Minibinder mutants against UPF0125 protein HNQ86_000691

The target is UPF0125 protein HNQ86_000691, from Pseudomonadota.

Target sequence: MAESISVQVAYAAPDSVYLRDLRLPAGATVADALQACDLGQVLPALDVSALPVGIFSRKVGHDHRLRDGDRVELYRPLQLDPMQARRRRARGQDD

Starting binder sequence: MKEIYEKQREEADELPREYLDMLESAAILIPHDIRKGRLGSARRLYERISRLAKLFIELEEVFEEPDSEKARKERERLIKEIEKFLNGQ

Co-folded model of the target and the binder:
């Protein structure tokens, strides 16, 4: 009888790959996995709670209950904020 | 007649955006899974995303055909199949 499950959290985009293994209590949801990982610290520009997610390319909600062996895949937002890129360039000129 | 075509074009444009992000992720993760020996994960991802890609290609091919009652029915069918697939059906 498994009281915990092993899952993965992945965010894969052209310039960045985040992949972490987690152990969570049985019955844990996607939201629980996202709270347990450090993706928001690693990629602070992402609003992780708002991203679409899937399990092996099957789209699911953040309330979806995970099974042992599942991988939570976060997909990048449909639109990146081009003004963030402009702000970084403008800010960097204090050098 | 053009009203239906334009509504279908708008509906379909929403679908490709979601698909493209999923395809991007799969294209990066499949080789990574293979290298790590996670062959079951790689197979599940490949089979799912390749079937979805085929549906999107077919839908775009029908949009390239002259607008007709037949084309509108086919686009409606393909859009519904893609929606079913995205919902895990």
């Amino acid at each position: 009888m498994a009281e915990s499950i092993s899952v993965q959290v992945a965010y894969a985009a052209p310039d960045s790959v985040y992949l972490r293994d987690l152990r969570l209590p049985a019955g844990a949801t996607v939201a629980d996995a996202l709270q347990a990982c450090d993706l928001g610290q690693v990629l602070p520009a992402l609003d992780v709670s708002a991203l679409p997610v899937g399990i092996f390319s099957r789209k699911v909600g953040h309330d979806h209950r995970l099974r042992d062996g599942d991988r939570v895949e976060l997909y990048r937002p449909l639109q990146l904020d081009p003004m963030q890129a402009r702000r970084r360039r403008a800010r960097g000129q204090d050098d | 007649m053009k009203e239906i075509y334009e509504k279908q074009r708008e509906e379909a444009d929403e679908l490709p955006r979601e698909y493209l992000d999923m395809l991007e992720s799969a294209a990066i993760l499949i080789p990574h899974d293979i290298r790590k020996g996670r062959l079951g994960s790689a197979r599940r991802l490949y089979e799912r995303i390749s079937r979805l890609a085929k549906l999107f290609i077919e839908l775009e091919e029908v949009f390239e055909e002259p607008d007709s009652e037949k084309a509108r029915k086919e686009r409606e069918r393909l859009i519904k199949e893609i929606e079913k697939f995205l919902n895990g059906q």

Every structure and binding outcome here is predicted by computation, not measured.

Mutant 1. The starting binder is the first template, and its leucine 29 goes to isoleucine. From helix 1, Leu29 rests against target Ala10, Ala12, Arg71 and Glu73. Versus the template, the mutant is probably the weaker binder, and it is set aside. It cannot be placed reliably on the target, so its contacts are unknown. Branching next to the backbone may fit this strand surface less well than leucine's shape does.

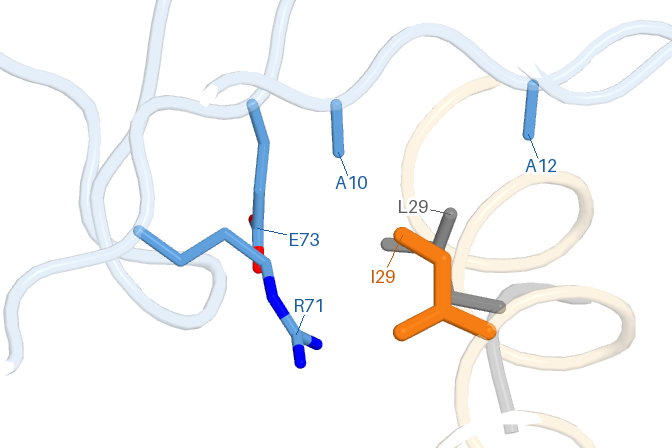
Leucine 29 to isoleucine, with the old side chain in gray, the new one in orange, and target Ala10, Ala12, Arg71 and Glu73 in blue. Throughout, dashed lines are the polar contacts of just the one model drawn; the discussion ignores those that don't recur across predictions.

Mutant 2. Leucine 45, which lies against target Phe56 from binder helix 2, becomes asparagine. Once this mutation is introduced, the predicted interaction strengthens, and the mutant becomes the template. Asn45 keeps the Phe56 contact and hydrogen-bonds to target Glu73 and to both the side chain and backbone of Ser57. Binder Gly88 also gains a backbone hydrogen bond with target Lys59. The small amide probably satisfies polar groups that leucine cannot.

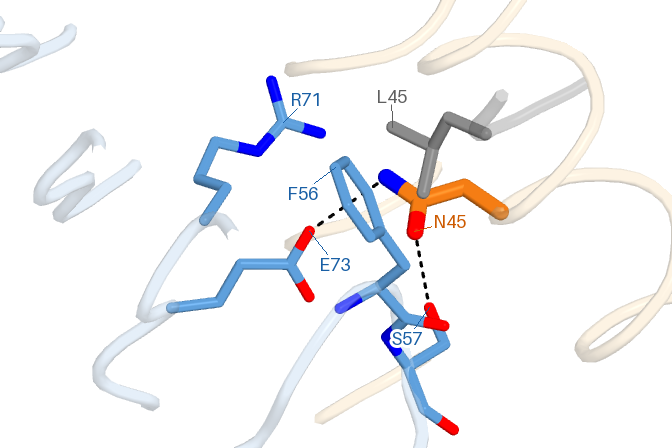
Leucine 45 to asparagine, with target Phe56, Ser57, Arg71 and Glu73.

Mutant 3. Aspartate 21 in binder helix 1, which touches target Tyr75, becomes isoleucine. In the model this renders the binder stickier toward the target, and the mutation is carried forward. Ile21 covers target Tyr75, Arg76 and Leu78, suggesting that this patch prefers a hydrophobic side chain to a carboxylate. Among other shifts, binder Asn45 gains a hydrogen bond to target Arg71, while it and binder Arg48 lose theirs to the backbone of target Ser57.

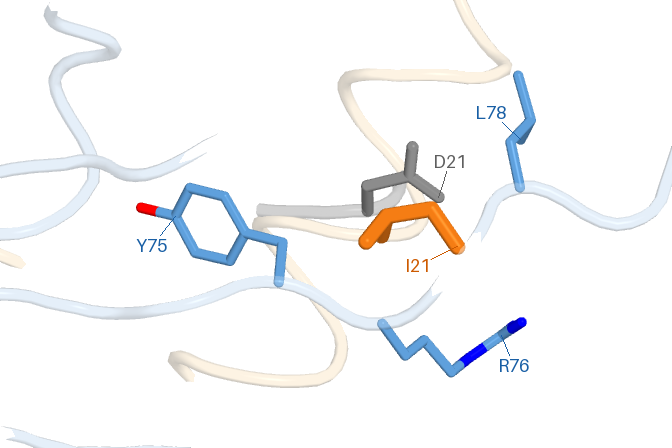
Aspartate 21 to isoleucine, with target Tyr75, Arg76 and Leu78.

Mutant 4. Methionine 22 in binder helix 1, nestled against target Ser57 and Tyr75, becomes glutamate. Compared with the template, this is predicted to reduce affinity sharply, so Met22 stays. No dependable bound arrangement emerges. A likely cause is the cost of burying a charge where a flexible, nonpolar side chain meets the tyrosine ring.

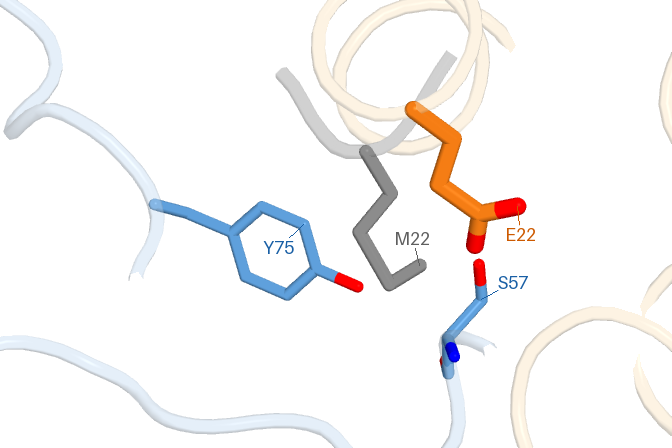
Methionine 22 to glutamate, with target Ser57 and Tyr75.

Mutant 5. Glycine 88, in the binder's terminal loop, becomes proline. The glycine backbone hydrogen-bonds to target Arg58. The computed binding call is a loss, and the template stands. Pro88 leans on target Lys59 and Val60 without that hydrogen bond. Proline has a constrained backbone and no amide hydrogen, either of which could hinder pairing with this target loop.

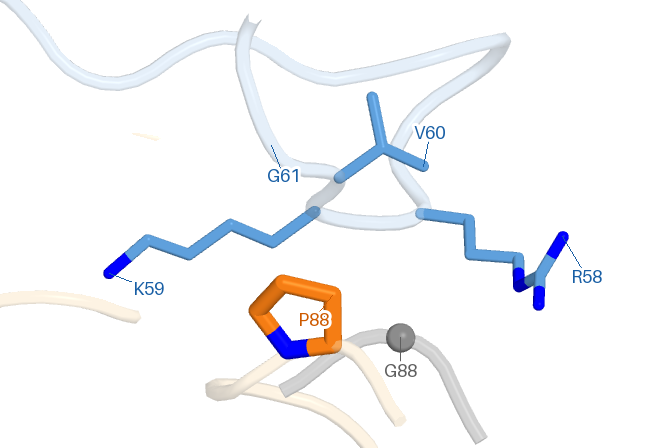
Glycine 88 to proline, with target Arg58, Lys59, Val60 and Gly61.

Mutant 6. Arginine 48 in binder helix 2 becomes isoleucine. Arg48 lies along target Ser57 and Arg58, close to the latter's positive charge. Versus the template, the mutant is predicted to be a much weaker binder, and it is dropped. Ile48 touches target Phe56 and Ser57, and the binder shifts, rearranging several helix 1 contacts. Arginine's reach along the loop seems to be worth more than relief from charge repulsion.

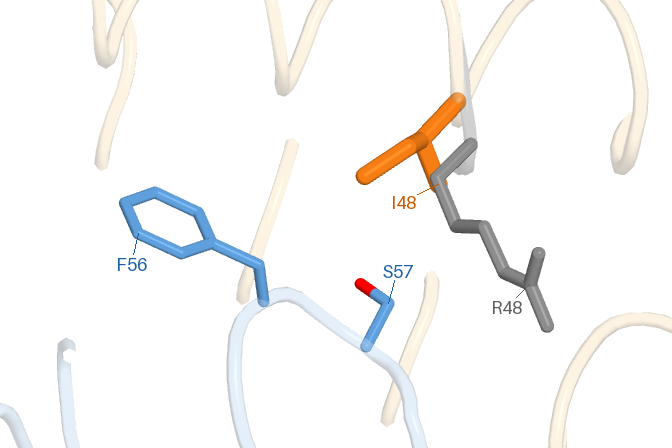
Arginine 48 to isoleucine, with target Phe56 and Ser57 and the old binder overlaid on the new pose.

Mutant 7. Proline 16 in binder helix 1, which has no consistent target contact, becomes leucine. With this mutation the modelled interaction strengthens, giving a new template. Leu16 makes no lasting contact either, but binder Ile21, Ile28 and His32 pick up target Pro52, Pro14 and Val17, respectively, while some other helix 1 contacts lapse. The benefit is probably indirect, since replacing proline can make a helix more regular.

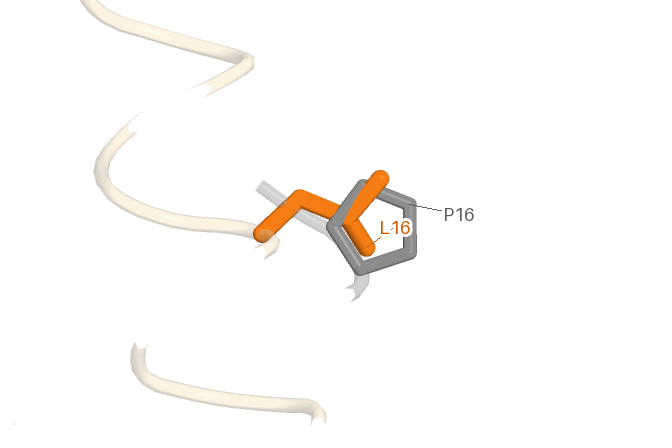
Proline 16 to leucine, with no target residue near enough to draw.

Mutant 8. Asparagine 87 in binder helix 3, which only grazes target Arg58 and Lys59, becomes serine. The mutation is predicted to roughly preserve affinity, and the template is kept. Ser87 brushes the same pair, so this position appears to contribute little. Binder Asn45 loses its hydrogen bond to target Ser57 at no evident cost.

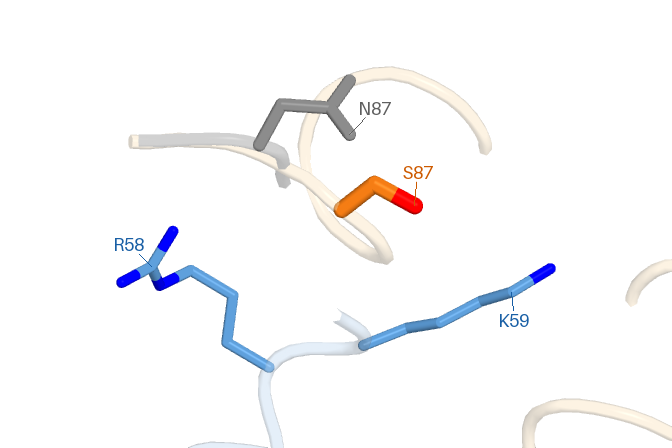
Asparagine 87 to serine, with target Arg58 and Lys59.

Mutant 9. Glycine 88 in the binder's terminal loop, now only in glancing contact with target Arg58, becomes glutamine. The computed call is essentially no change, so Gly88 stays. Gln88 hydrogen-bonds to Arg58 through its backbone, which suggests that the added side chain is tolerated but has little to do.

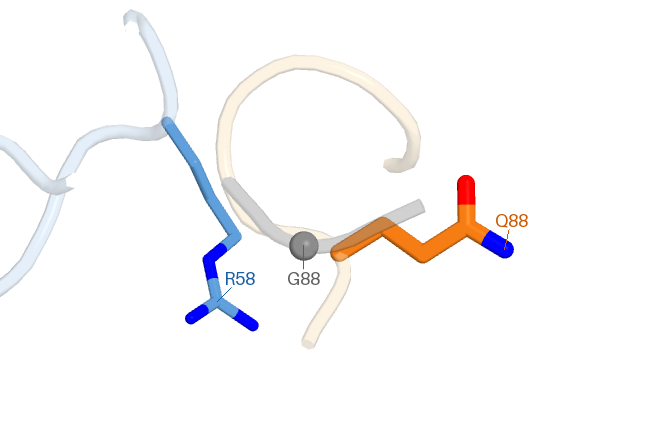
Glycine 88 to glutamine, with target Arg58 and the old binder overlaid on the new pose.

Mutant 10. Glutamate 18 in binder helix 1, which lies against target Lys59 and forms a salt bridge with it, becomes proline. The mutant is expected to bind more weakly than the template and is not kept. Pro18 has no stable target contact, and binder Arg48 loses a hydrogen bond to the backbone of target Ser57. The missing charge pair and proline's strain on the helix could both contribute.

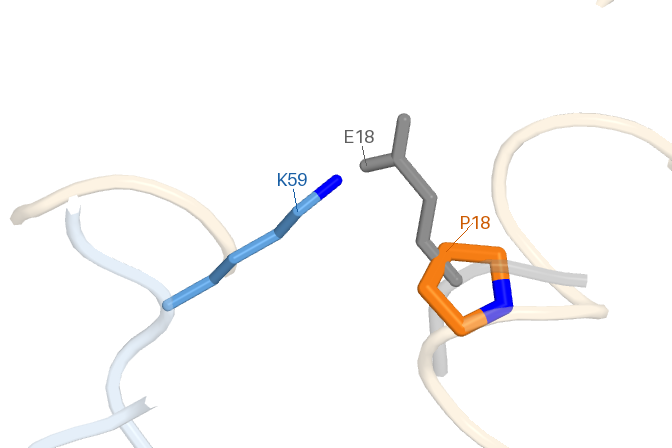
Glutamate 18 to proline, with target Lys59.

Mutant 11. Arginine 44 in binder helix 2, resting on target Phe56, becomes lysine. Once lysine is introduced, the predicted interaction persists much as before, and the template stands. Lys44 still meets Phe56, and its long, positively charged side chain is probably a fair substitute. Elsewhere, binder Asp13 reaches target Met83, and binder Asn45 gives up its hydrogen bond to target Ser57.

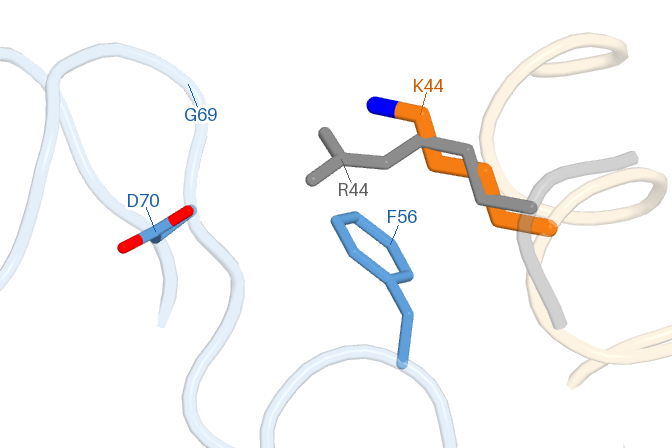
Arginine 44 to lysine, with target Phe56, Gly69 and Asp70.

Mutant 12. Asparagine 45 in binder helix 2 becomes glutamine. Asn45 touches target Phe56 and hydrogen-bonds to Ser57 and Glu73. The mutation leaves the modelled binder less sticky, so Asn45 is retained. Gln45 keeps those partners and adds a hydrogen bond to target Arg71, so its contacts do not explain the result. The extra methylene may crowd the site or cost more to hold still.

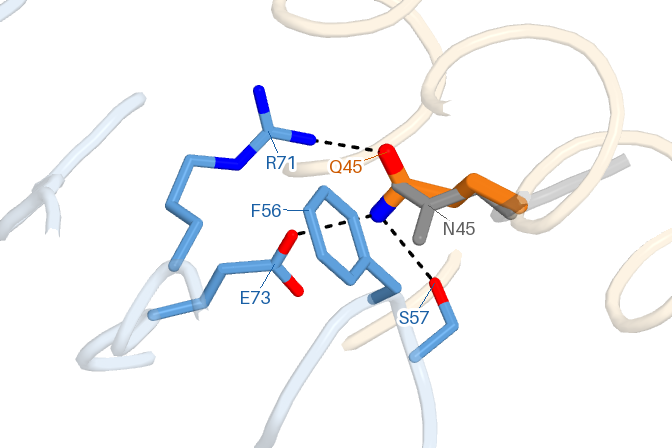
Asparagine 45 to glutamine, with target Phe56, Ser57, Arg71 and Glu73.

Mutant 13. Leucine 29 in binder helix 1, now against target Ala10, Ala12 and Glu73, becomes tyrosine. This is predicted to reduce affinity greatly, and Leu29 stays. Tyr29 additionally touches target Tyr11 and Val17 and hydrogen-bonds to the target backbone at Ala10 and Leu74. However, binder Arg17, Ile21 and Ile28 lose target Leu78, Pro52 and Ala13, respectively. The bulky ring may make its contacts at the expense of how the whole helix sits.

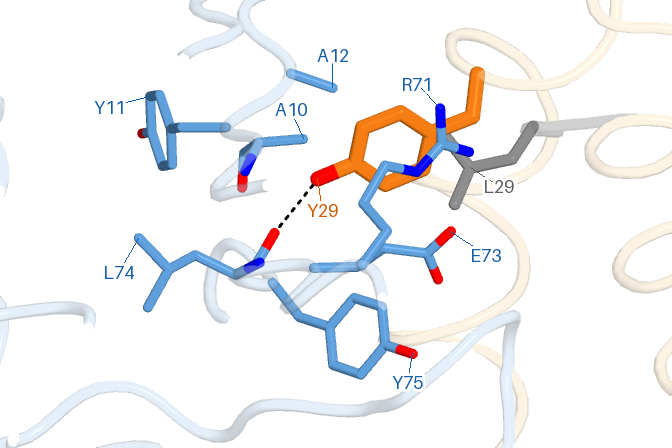
Leucine 29 to tyrosine, with target Ala10, Tyr11, Ala12, Arg71, Glu73, Leu74 and Tyr75.

Mutant 14. Isoleucine 28 in binder helix 1, covering target Ala12, Ala13 and Pro14, becomes glycine. The predicted binding call is a loss, and the template is unchanged. Gly28 only skims target Ala12 and Val17. Removing the side chain probably uncovers a hydrophobic patch, and glycine may also loosen the helix.

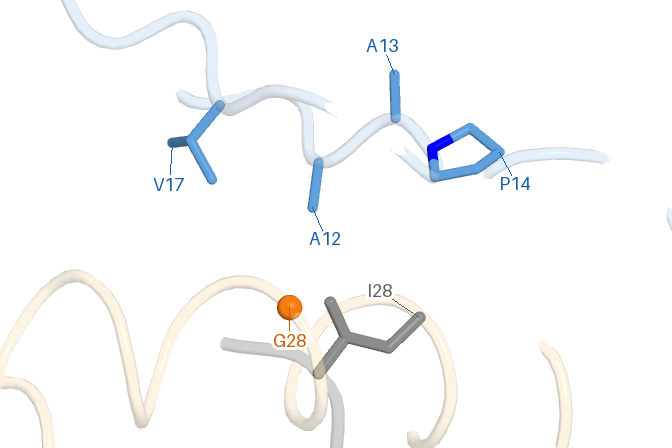
Isoleucine 28 to glycine, with target Ala12, Ala13, Pro14 and Val17.

Mutant 15. Arginine 44, which meets target Phe56 from binder helix 2, becomes valine. Versus the template, this mutant is computed to be by far the weaker binder, and it is discarded. Val44 still touches Phe56, so the contacts leave the drop unexplained. Valine lacks the length and charge shared by arginine and lysine, and it is less favorable in a helix. Any of these could matter.

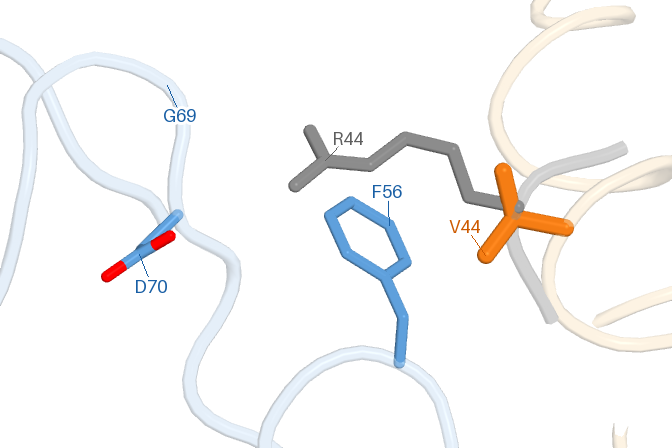
Arginine 44 to valine, with target Phe56, Gly69 and Asp70.

Mutant 16. Isoleucine 21 in binder helix 1, now touching target Pro52, Tyr75 and Leu78, becomes valine. With valine in place the modelled interaction is about the same, and Ile21 is kept. Val21 no longer reaches Pro52 but holds Tyr75 and Leu78, which appear to be the more important partners.

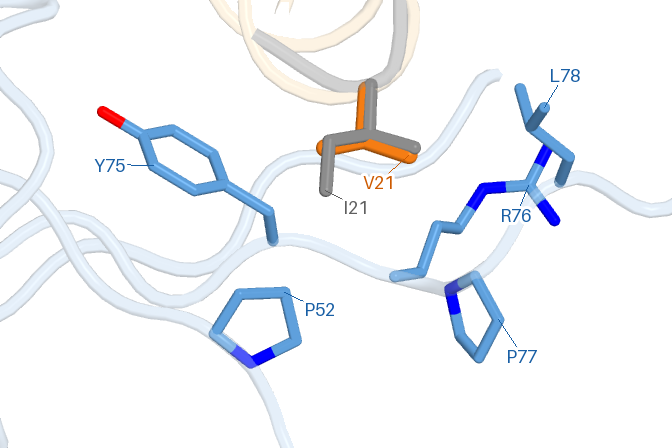
Isoleucine 21 to valine, with target Pro52 and Tyr75 through Leu78 and the old binder overlaid on the new pose.

Mutant 17. Tyrosine 19 in binder helix 1, with no regular partner on the target, becomes phenylalanine. In the prediction the binder is about as sticky as before, and the template stands. Phe19 also stays out of the interface, so the hydroxyl seems dispensable.

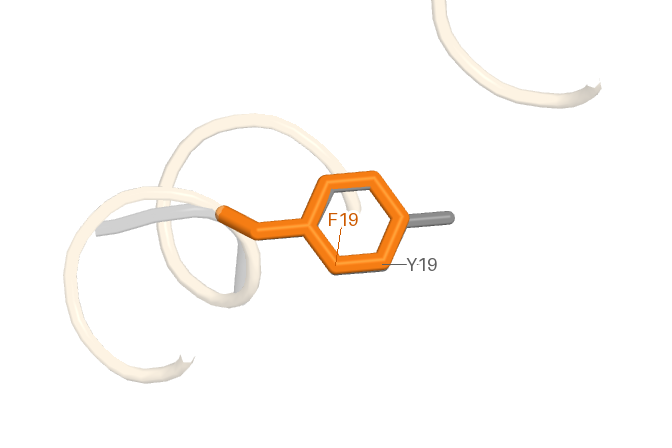
Tyrosine 19 to phenylalanine, with the old binder overlaid on the new pose and no target residue near enough to draw.

Mutant 18. Serine 41 in binder helix 2, beside target Phe56, becomes methionine. Compared with the template, this is predicted to leave affinity about level, so Ser41 stays. Met41 keeps Phe56 and extends to target Gln8 and Arg71, while binder Asp13 and Leu20 meet target Met83 and Leu78, respectively. The extra contact may only offset the cost of ordering a long side chain.

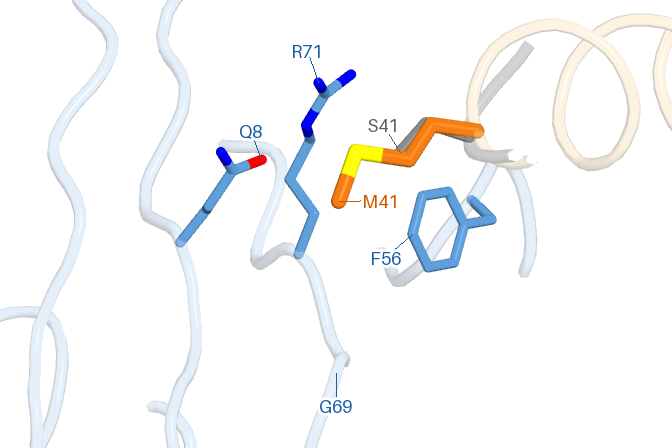
Serine 41 to methionine, with target Gln8, Phe56, Gly69 and Arg71.

Mutant 19. Isoleucine 21 in binder helix 1, against target Pro52, Tyr75 and Leu78, returns to aspartate. The computed call is a loss, and Ile21 remains. Asp21 touches target Pro77 and hydrogen-bonds to the backbone of Leu78, while binder Arg17 loses its Leu78 contact. As in mutant 3, this patch seems to favor hydrophobic cover over a carboxylate.

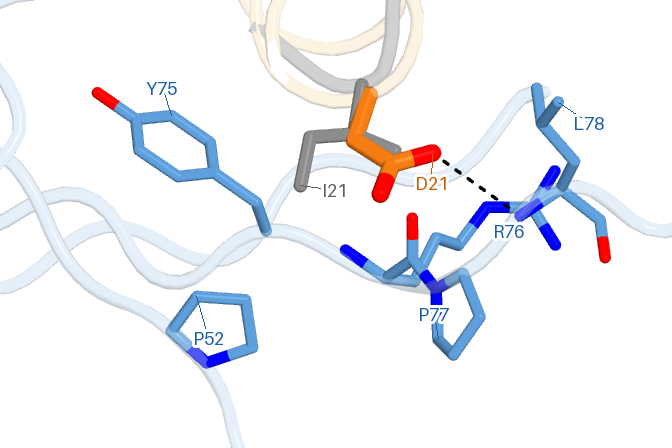
Isoleucine 21 to aspartate, with target Pro52 and Tyr75 through Leu78.

The best design is mutant 7, which combines leucine 45 to asparagine, aspartate 21 to isoleucine and proline 16 to leucine. It is predicted to bind far better than the starting binder, and its interface is modelled with confidence.

Final binder sequence: MKEIYEKQREEADELLREYLIMLESAAILIPHDIRKGRLGSARRNYERISRLAKLFIELEEVFEEPDSEKARKERERLIKEIEKFLNGQ

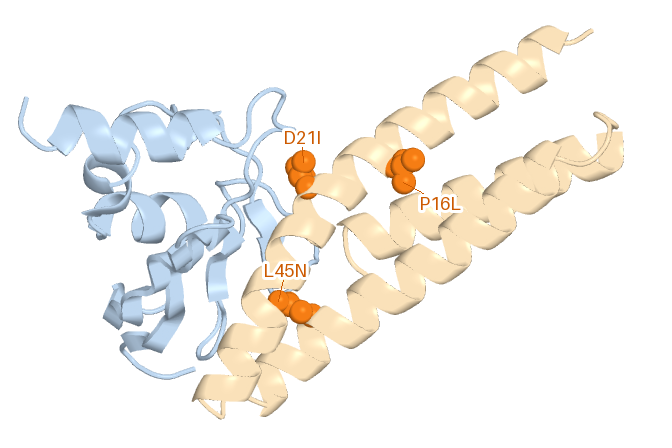
The final complex, with the target in pale blue, the binder in pale orange and the side chains that differ from the start as orange spheres.

Against this target, the predictions favor a binder whose helix 1 presents well-fitted hydrophobic side chains. That means isoleucine or valine at 21 for target Tyr75 and Leu78, methionine at 22 for target Ser57 and Tyr75, isoleucine at 28 for target Ala12 through Pro14, and leucine at 29 for target Ala10 and Ala12. Binder Glu18, Glu24 and Asp33 border this face with salt bridges to target Lys59, Arg76 and Arg71, respectively, though only Glu18 is probed by a mutation.

On helix 2, the predictions favor asparagine at 45 to hydrogen-bond with target Ser57 and Glu73, arginine or lysine at 44 over target Phe56, and arginine at 48 along target Ser57 and Arg58. Binder positions 19, 41 and 87 each tolerate the one substitution tried, and 88 accepts glutamine.

The predictions disfavor proline at binder positions 16, 18 and 88, acidic residues at 21 and 22, glycine at 28, isoleucine or tyrosine at 29, leucine or glutamine at 45, and short branched residues at 44 and 48. Added contacts alone do not raise predicted affinity here, and the size and shape of each side chain appear to count for more.